A glutamate on one helix of the penicillinase repressor marks the site explored here: in the starting model, a cluster of antibody arginines surrounds it. The binder is an antibody Fv, made of paired heavy-chain and light-chain variable domains. Every structure and effect below comes from a structural model and remains an unverified prediction.

Target sequence: MNSYYGLSEIEYELMQLFWQSDKELFFAEIVRYCNEQKGHDWAQTTIHTYLSRLIQKNVLTSSRKGYKRSYKAKVSEDELSGIWANKFIETSYENSVTKFLVSFTKKTKLSKEEIDHLHQFLDEQLPNDDSSI

Starting antibody: VH: EVQLVQSGGDLVQPGGSLRLSCAVSGFTVSDFPMTWVRQAPGRGLEWVSLIVRNGETNYADSVKGRFTISRDNSKNTLYLQMNSLRVEDTAVYYCARRPLVNSEESLVEYWGQGTLVTVSS VL: DIQMTQSPSALSASVGDRVTITCQASQDIFYGLNWYQQKPGKAPKLLIYDTDNLQTGVPSRFSGGGSGTDFTFTISSLQPEDIATYYCHQRMSKPRTFGQGTKVELK

This is the structural model for those sequences.
Amino acid sequence: MNSYYGLSEIEYELMQLFWQSDKELFFAEIVRYCNEQKGHDWAQTTIHTYLSRLIQKNVLTSSRKGYKRSYKAKVSEDELSGIWANKFIETSYENSVTKFLVSFTKKTKLSKEEIDHLHQFLDEQLPNDDSSI
Amino acid sequence: EVQLVQSGGDLVQPGGSLRLSCAVSGFTVSDFPMTWVRQAPGRGLEWVSLIVRNGETNYADSVKGRFTISRDNSKNTLYLQMNSLRVEDTAVYYCARRPLVNSEESLVEYWGQGTLVTVSS
Amino acid sequence: DIQMTQSPSALSASVGDRVTITCQASQDIFYGLNWYQQKPGKAPKLLIYDTDNLQTGVPSRFSGGGSGTDFTFTISSLQPEDIATYYCHQRMSKPRTFGQGTKVELK
């Protein structure tokens, strides 16, 4: 079973549409994508359920545009990757990056290049609370 | 520059078979969803079949099990194989290219010129 | 199956008249309603997709509206070249269905 940052394979496929889109997409466009480009042959209610799940997972958002509802990604793929990593460290390593790195490096040897890069990164650029801007 | 040129229409007897062709130019036939739509004389339009980009196929209930949509990239051609033909299959058959979602090139739908299939004894 | 019912089946109008055609879907199709024009002996031409989006190259006198199950198609000022049969069409559910058509004739 593949994990895509906490998304199912189908959920990840749908997010690729939104991440690649320069514009918000309306429901009818998403139905055509699923059924005419991807060949899923899903009922429109099934597609609506997947979109609702993505909204509940905070990766997709929708807006009302007159009588239509449009959809767009709420987070980039890179942002989602970071959220997933933070959650993994929080739940499995008591929110300790140090505990994670200790555990990881006991089984996986980091190259000298990677160690040097991490050391340089940690020494030069540790943001205060404002780095979130 | 996009063209869809149809051929293969004929007069056939009930129970017969026929293959319609839709030769395309200006694009590769497998890059777009392709569809067949028919129109009986004096009647409205009826969707027949779709082949999506990944090769999955869909059929109207009235033709399911008798008709087969396919494509051949080496000939850049869409086909409709029609078996066990009935009088009610008499129609002008159109092929068409469906647009792609979220593609800069692709909002225009292109149609073939139509070809007549007559099923009678 | 989702049935698409157009009204009227035929109409006569003069050049410059406002023409309105309605289409009713038997089930909710959200905004996934398209309008096609077909002139005698010609293939259909897509005019409007997803309720109200004009296809590239379609004159602005054509417009669409509606939602859910009830949709409209309007020609704001009929021109001689608009004499055709008009079809609504949905692709939201299989089978993809057309309305029965509305023939627009010149008075």

Numbering runs sequentially along each chain, without an antibody numbering scheme. The glutamate is target Glu36, which forms salt bridges with heavy-chain Arg98 and light-chain Arg91 and Arg96. Each mutant is compared with the parent sequence, meaning the best design up to that point.

## Heavy-chain position 56

The first mutant carries heavy-chain p.Glu56Lys in CDR-H2, where the glutamate only grazes target Gly39. The mutation is expected to help, and it enters the parent sequence. Lysine packs against Gly39, and its positive charge probably suits a loop that also holds target Asp41.

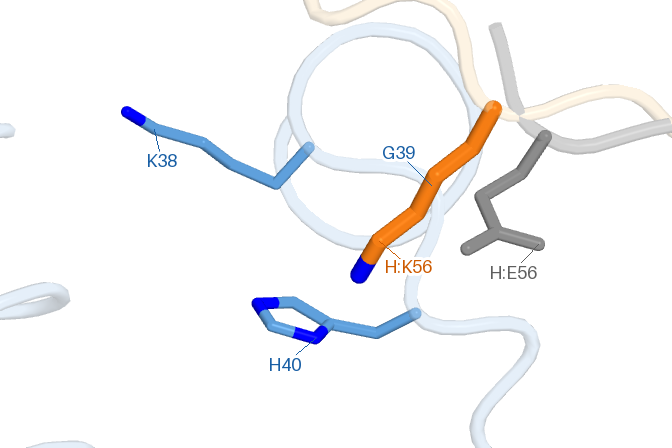
Heavy-chain p.Glu56Lys beside target Lys38, Gly39 and His40, with the old side chain gray, the new one orange and the target residues blue. Here and below, any dashes link polar atoms that lie close in one sampled model; the description keeps to bonds found in a majority of the models.

## Heavy-chain 107 and light-chain 93

Heavy-chain p.Leu107Tyr in CDR-H3 accompanies light-chain p.Ser93Arg in CDR-L3. The leucine has no lasting target contact, while the serine hydrogen-bonds to target Gln44.

Together they are expected to hurt, so neither is kept. Tyrosine gains a hydrogen bond to target Glu29, but arginine merely rests against Gln44. Light-chain Asp50 also loses its salt bridge to target Arg32, and heavy-chain Asn58 its hydrogen bond to target Asp41. These losses may outweigh the gains.

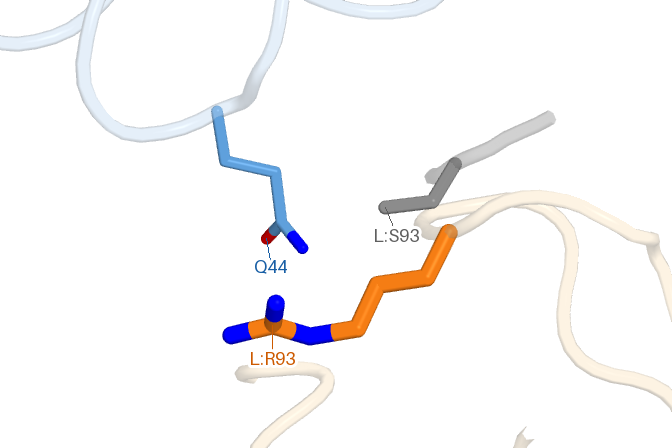
Light-chain p.Ser93Arg beside target Gln44.

## Light-chain positions 92 and 93

Light-chain p.Ser93Arg now comes with light-chain p.Met92Asn. Beside the serine's bond to target Gln44, the methionine lies across target Phe27, Ala28, Val31 and Gln44.

This pair is expected to hurt and is dropped. Asparagine reaches only Val31, and arginine again replaces a hydrogen bond with packing. A short polar side chain probably covers this largely hydrophobic patch poorly, although the mutant does not separate the two effects.

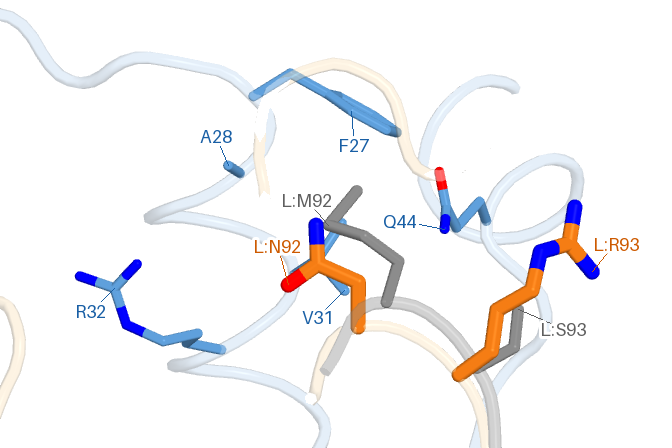
Light-chain p.Met92Asn and p.Ser93Arg with target Phe27, Ala28, Val31, Arg32 and Gln44.

## Heavy-chain 53 and light-chain 96

Heavy-chain p.Arg53Val replaces an arginine that brushes target Gln37, and light-chain p.Arg96Tyr replaces one that forms a salt bridge with target Glu36.

The combination is expected to help, and both mutations join the parent sequence. Yet valine just skims Gln37, and tyrosine only skims target Asn35 and Glu36, so the contacts do not explain the gain. Removing arginines may relieve crowded positive charge, but neither mutation can be credited alone.

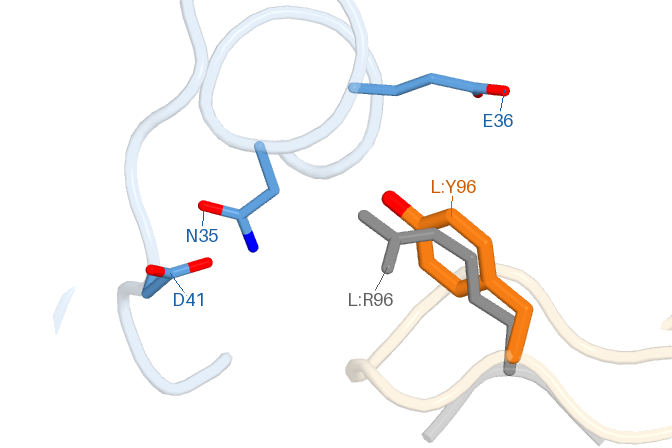
Light-chain p.Arg96Tyr near target Asn35, Glu36 and Asp41.

## Light-chain position 51

Light-chain p.Thr51Ile alters a CDR-L2 residue in faint contact with target Tyr67. Little change is expected, and the parent sequence stands. Isoleucine finds no steady partner, suggesting that this position contributes little.

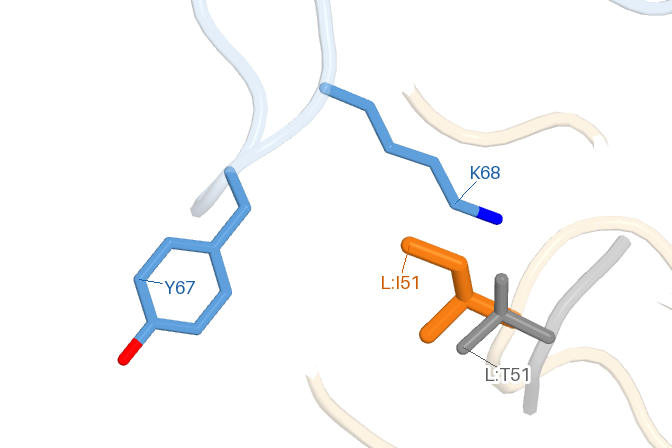
Light-chain p.Thr51Ile near target Tyr67 and Lys68.

## Heavy-chain positions 33 and 52

This mutant combines heavy-chain p.Pro33Thr and p.Val52Arg. The CDR-H1 proline lightly touches target Glu36 and Gln37, while the CDR-H2 valine sits against target Glu36 and Gly39.

The mutations are expected to hurt and are set aside. Threonine makes the same faint contacts as proline. Arginine hydrogen-bonds to the backbone of target Asn35 and Glu36 and packs along the stretch from Glu36 to Gly39. Extra contacts evidently need not mean improvement: burying a charge may be costly, or the proline may help shape its loop.

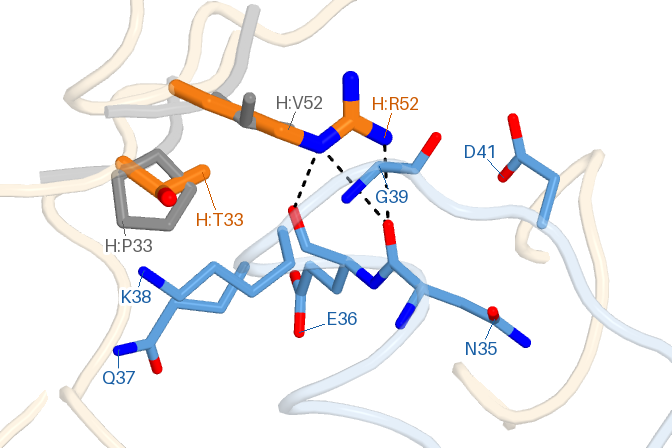
Heavy-chain p.Val52Arg and p.Pro33Thr beside target Asn35 through Gly39 and Asp41.

## Light-chain position 31

Light-chain p.Tyr31Asp changes a CDR-L1 tyrosine that packs against target Phe26, Ala28 and Lys68 and hydrogen-bonds to the backbone of target Phe27.

Aspartate is expected to help and becomes part of the parent sequence. It fits against Ala28 and Lys68, accepting a backbone hydrogen bond from the former and forming a salt bridge with the latter. Light-chain Asp50 also settles against Ala28. A small acidic side chain seems to match this spot better than a ring.

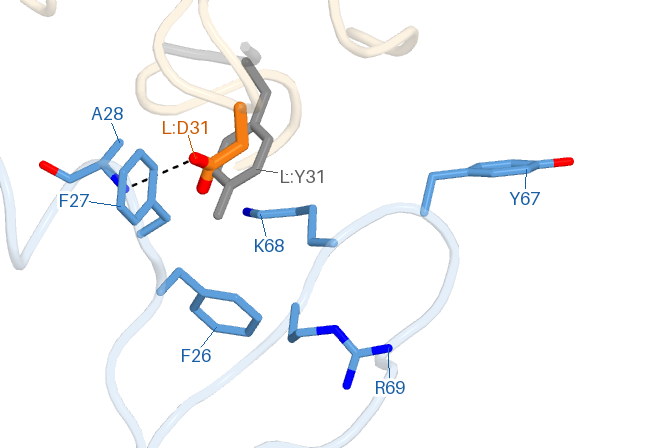
Light-chain p.Tyr31Asp among target Phe26, Phe27, Ala28, Tyr67, Lys68 and Arg69.

## Light-chain positions 31 and 92

Light-chain p.Asp31Tyr restores the tyrosine, alongside light-chain p.Met92Asn. The aspartate engages target Ala28 and Lys68, and the methionine covers target Phe27, Ala28, Val31 and Gln44.

The pair is expected to hurt severely and is discarded. Tyrosine lies against target Tyr67 and Lys68, while asparagine contacts only Gln44. Light-chain Phe30 also leaves Phe27, and light-chain Asp28 loses its backbone bond to Gln44. The mutations probably loosen neighboring parts of the same patch.

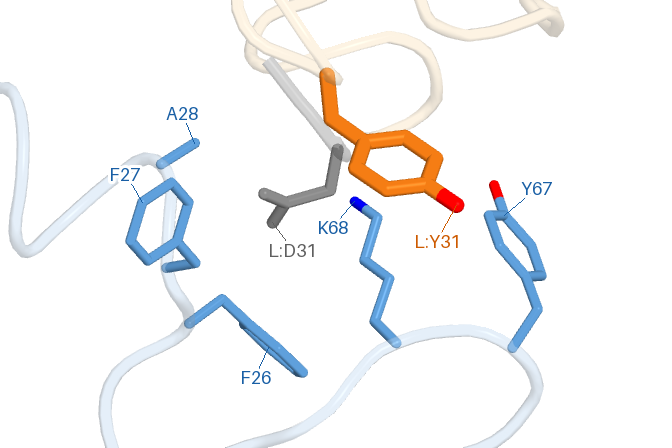
Light-chain p.Asp31Tyr with target Phe26, Phe27, Ala28, Tyr67 and Lys68.

## Light-chain position 30

Light-chain p.Phe30Ser removes a ring that rests on target Phe27, Gln44 and His48. This is expected to make little difference, and the parent sequence keeps phenylalanine. Serine touches only Phe27, so the ring's wider reach appears dispensable.

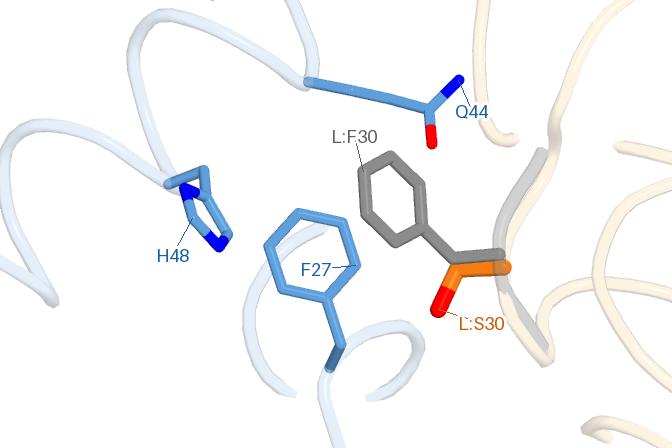
Light-chain p.Phe30Ser beside target Phe27, Gln44 and His48.

## Light-chain positions 93 and 94

Here light-chain p.Ser93Arg is paired with light-chain p.Lys94Phe. In the present parent sequence, the serine only brushes target Gln44, and the lysine forms a salt bridge with target Asp41.

The expected effect is neutral, so neither is adopted. Arginine packs against target Ala43, while phenylalanine grazes target Asn35, His40 and Asp41. Light-chain Lys94, Asp31 and Arg91 all give up their salt bridges, but new hydrogen bonds to target Glu36, from light-chain Tyr96 and the heavy-chain Val53 backbone, may compensate.

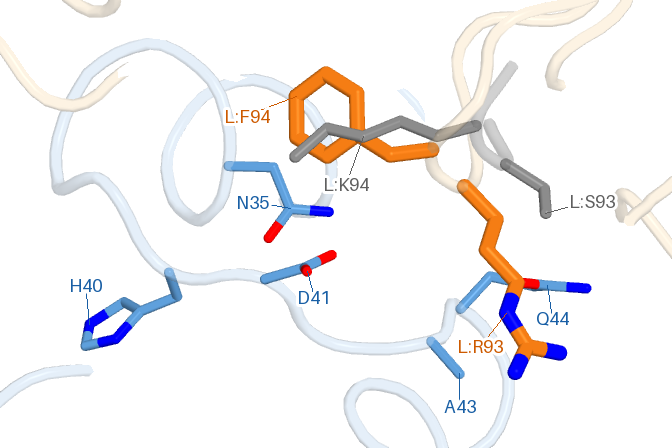
Light-chain p.Lys94Phe and p.Ser93Arg near target Asn35, His40, Asp41, Ala43 and Gln44.

## Heavy-chain 52 and light-chain 53

Heavy-chain p.Val52Tyr comes with light-chain p.Asn53Gly. The valine contacts target Glu36, Gln37 and Gly39, and the asparagine sits at the fringe of target Lys68.

The mutant is expected neither to help nor to hurt, and the parent sequence is retained. Tyrosine spreads over target Asn35, Glu36 and Gly39 and hydrogen-bonds to target Asp41, while glycine stays peripheral. Light-chain Asp31 loses its salt bridge, perhaps offsetting those gains. Since a ring fits here, size alone is unlikely to explain the earlier arginine result.

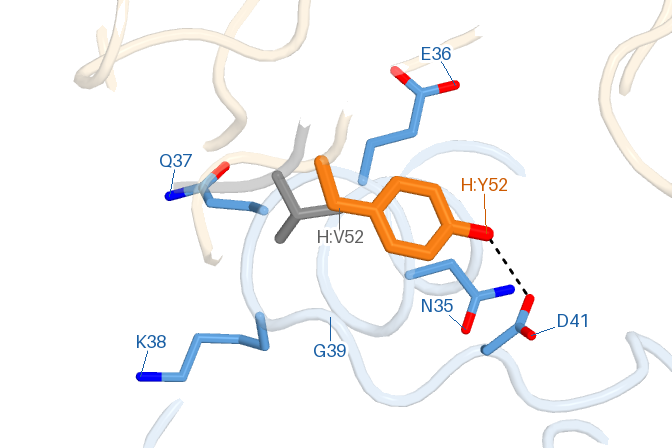
Heavy-chain p.Val52Tyr beside target Asn35 through Gly39 and Asp41.

## Light-chain positions 31 and 94

Light-chain p.Asp31Phe and p.Lys94Arg replace the aspartate bonded to target Ala28 and Lys68 and the lysine paired with target Asp41.

These mutations are expected to hurt and go no further. Arginine preserves the Asp41 salt bridge and adds a bond to the backbone of target His40. Phenylalanine leans on target Tyr67 and Lys68, abandoning Ala28, as does light-chain Asp50. The ring is the likelier cause, given tyrosine's behavior at this position.

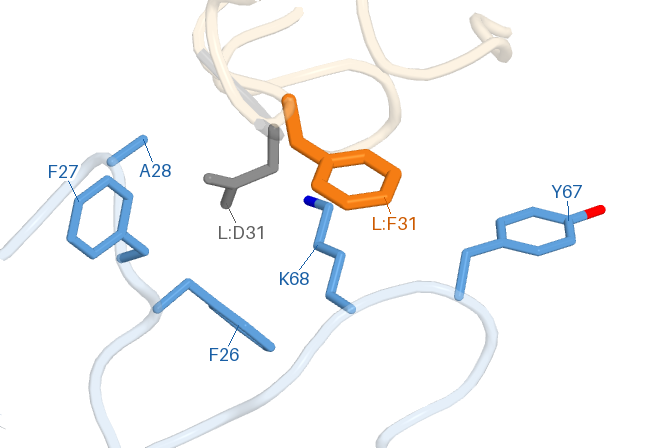
Light-chain p.Asp31Phe with target Phe26, Phe27, Ala28, Tyr67 and Lys68.

## Heavy-chain position 58

Heavy-chain p.Asn58Phe replaces a CDR-H2 residue that now makes only a glancing contact with target Asp41. No real change is expected, and asparagine stays. Phenylalanine does pack against Asp41, but a nonpolar ring probably gains little from a carboxylate.

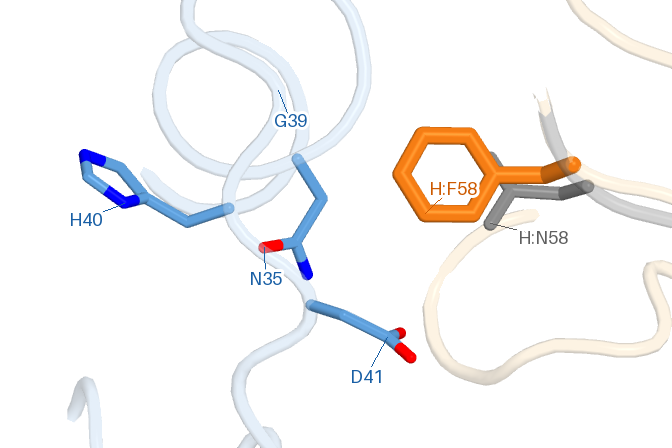
Heavy-chain p.Asn58Phe near target Asn35, Gly39, His40 and Asp41.

## Light-chain position 32

Light-chain p.Gly32Val adds a side chain where CDR-L1 passes lightly over target Ala28. Valine is expected to hurt, so glycine remains. The new side chain packs against target Ala28 and Val31, but light-chain Met92 loses its contact with Ala28. A branched residue may crowd its neighbor or strain a loop conformation that glycine allows.

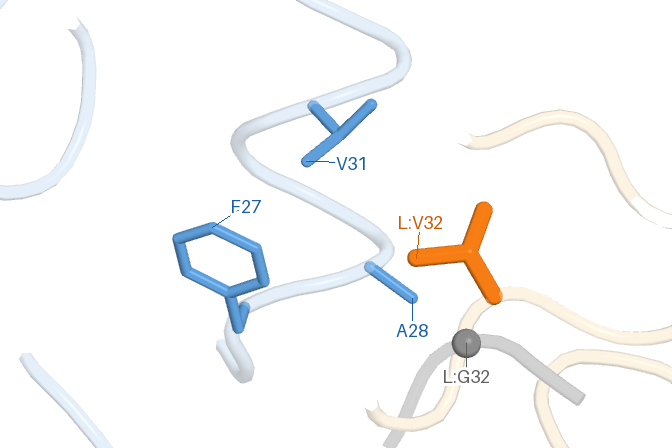
Light-chain p.Gly32Val beside target Phe27, Ala28 and Val31.

## Heavy-chain 50 and light-chain 91

Heavy-chain p.Leu50Asp and light-chain p.Arg91Ala both concern target Glu36, which the leucine brushes and the arginine holds in a salt bridge.

The pair is expected to leave binding about the same and is not carried forward. Aspartate makes no steady contact, and alanine scarcely reaches Glu36. However, light-chain Tyr96 and the heavy-chain Val53 backbone hydrogen-bond to Glu36, while heavy-chain Lys56 trades target Gly39 for a salt bridge with target Asp41. These rearrangements may cover the loss.

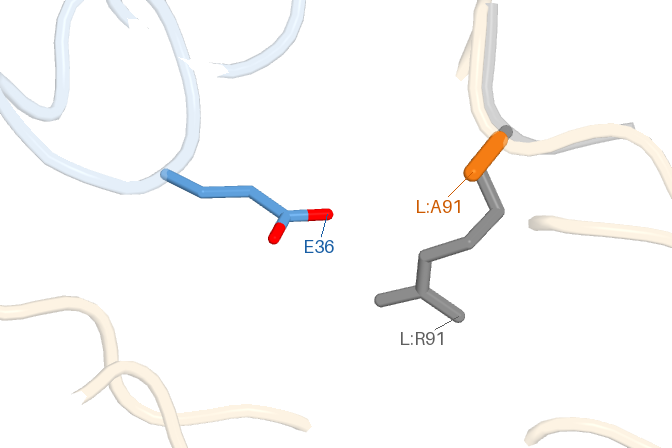
Light-chain p.Arg91Ala beside target Glu36.

## Light-chain position 93

Light-chain p.Ser93Arg appears alone, replacing the serine that grazes target Gln44. Its expected effect is negligible, and serine stays. Arginine only skims target Ala43 and Gln44. This points toward p.Leu107Tyr and p.Met92Asn as the causes of the earlier setbacks, though the serine still had its hydrogen bond in that parent sequence.

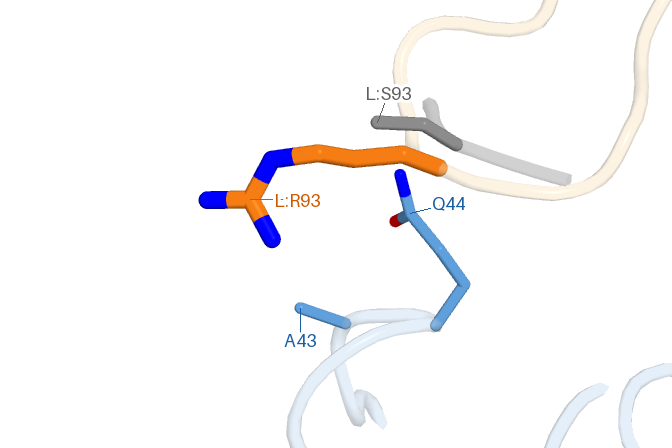
Light-chain p.Ser93Arg near target Ala43 and Gln44.

## Light-chain positions 30 and 96

Light-chain p.Phe30Tyr is combined with light-chain p.Tyr96Thr. The phenylalanine covers target Phe27, Gln44 and His48, and the tyrosine lightly touches target Glu36.

Binding is expected to stay much the same, and the parent sequence is unchanged. The new tyrosine keeps the phenylalanine's contacts, while threonine has no lasting partner. A ring at position 96 therefore seems unnecessary.

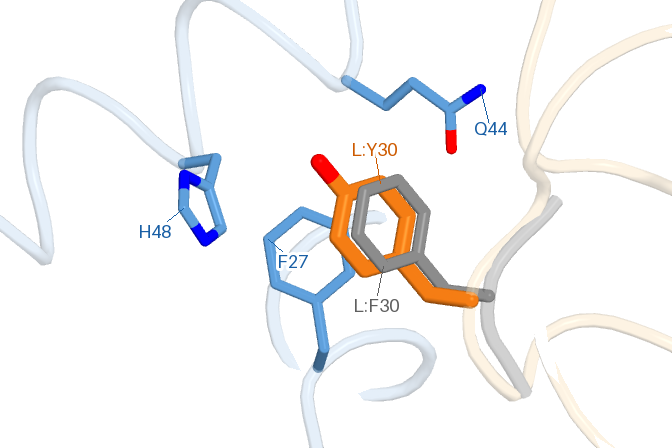
Light-chain p.Phe30Tyr beside target Phe27, Gln44 and His48.

## The resulting design

The best design carries heavy-chain p.Arg53Val and p.Glu56Lys with light-chain p.Tyr31Asp and p.Arg96Tyr. It is predicted to bind far better than the starting antibody, and its interface is modelled with confidence.

Final antibody: VH: EVQLVQSGGDLVQPGGSLRLSCAVSGFTVSDFPMTWVRQAPGRGLEWVSLIVVNGKTNYADSVKGRFTISRDNSKNTLYLQMNSLRVEDTAVYYCARRPLVNSEESLVEYWGQGTLVTVSS VL: DIQMTQSPSALSASVGDRVTITCQASQDIFDGLNWYQQKPGKAPKLLIYDTDNLQTGVPSRFSGGGSGTDFTFTISSLQPEDIATYYCHQRMSKPYTFGQGTKVELK

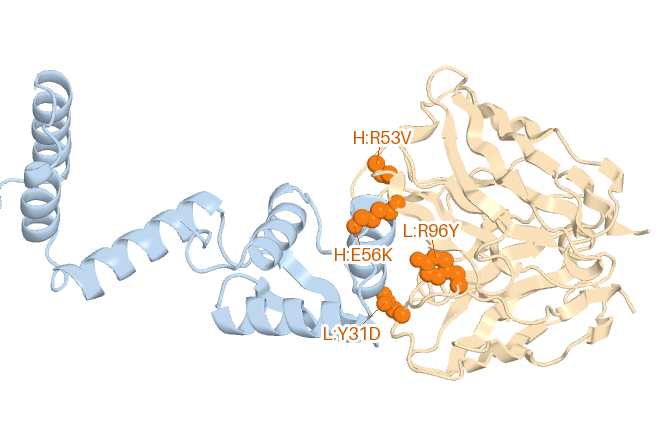
The whole final complex, with the target pale blue, the binder pale orange and side chains that differ from the start as orange spheres.

## What this target wants from a binder

The predictions favor close, chemically matched coverage around target Phe27, Ala28 and Val31. That means a long hydrophobic side chain such as methionine at light-chain 92, glycine at light-chain 32 and a small acidic residue at light-chain 31. Light-chain Asp31, Asp50 and Asp52 together complement target Lys68 and Arg32.

Around target Glu36, the models favor moderate positive charge. Heavy-chain Arg98 and light-chain Arg91 supply the salt bridges, although the latter appears replaceable and light-chain 96 needs no arginine. Heavy-chain Leu100, Val101 and Asn102 cover the adjoining surface, including target Tyr33, Gln37 and Ser21, but were never varied. By target Gly39 and Asp41, lysine is preferred over glutamate at heavy-chain 56, and an uncharged residue looks safer at heavy-chain 52.

Light-chain 30, 51 and 93 and heavy-chain 58 tolerate the substitutions tried. The predictions argue against aromatic rings at light-chain 31, valine at light-chain 32 and, with less certainty, asparagine at light-chain 92, arginine at heavy-chain 52 and tyrosine at heavy-chain 107.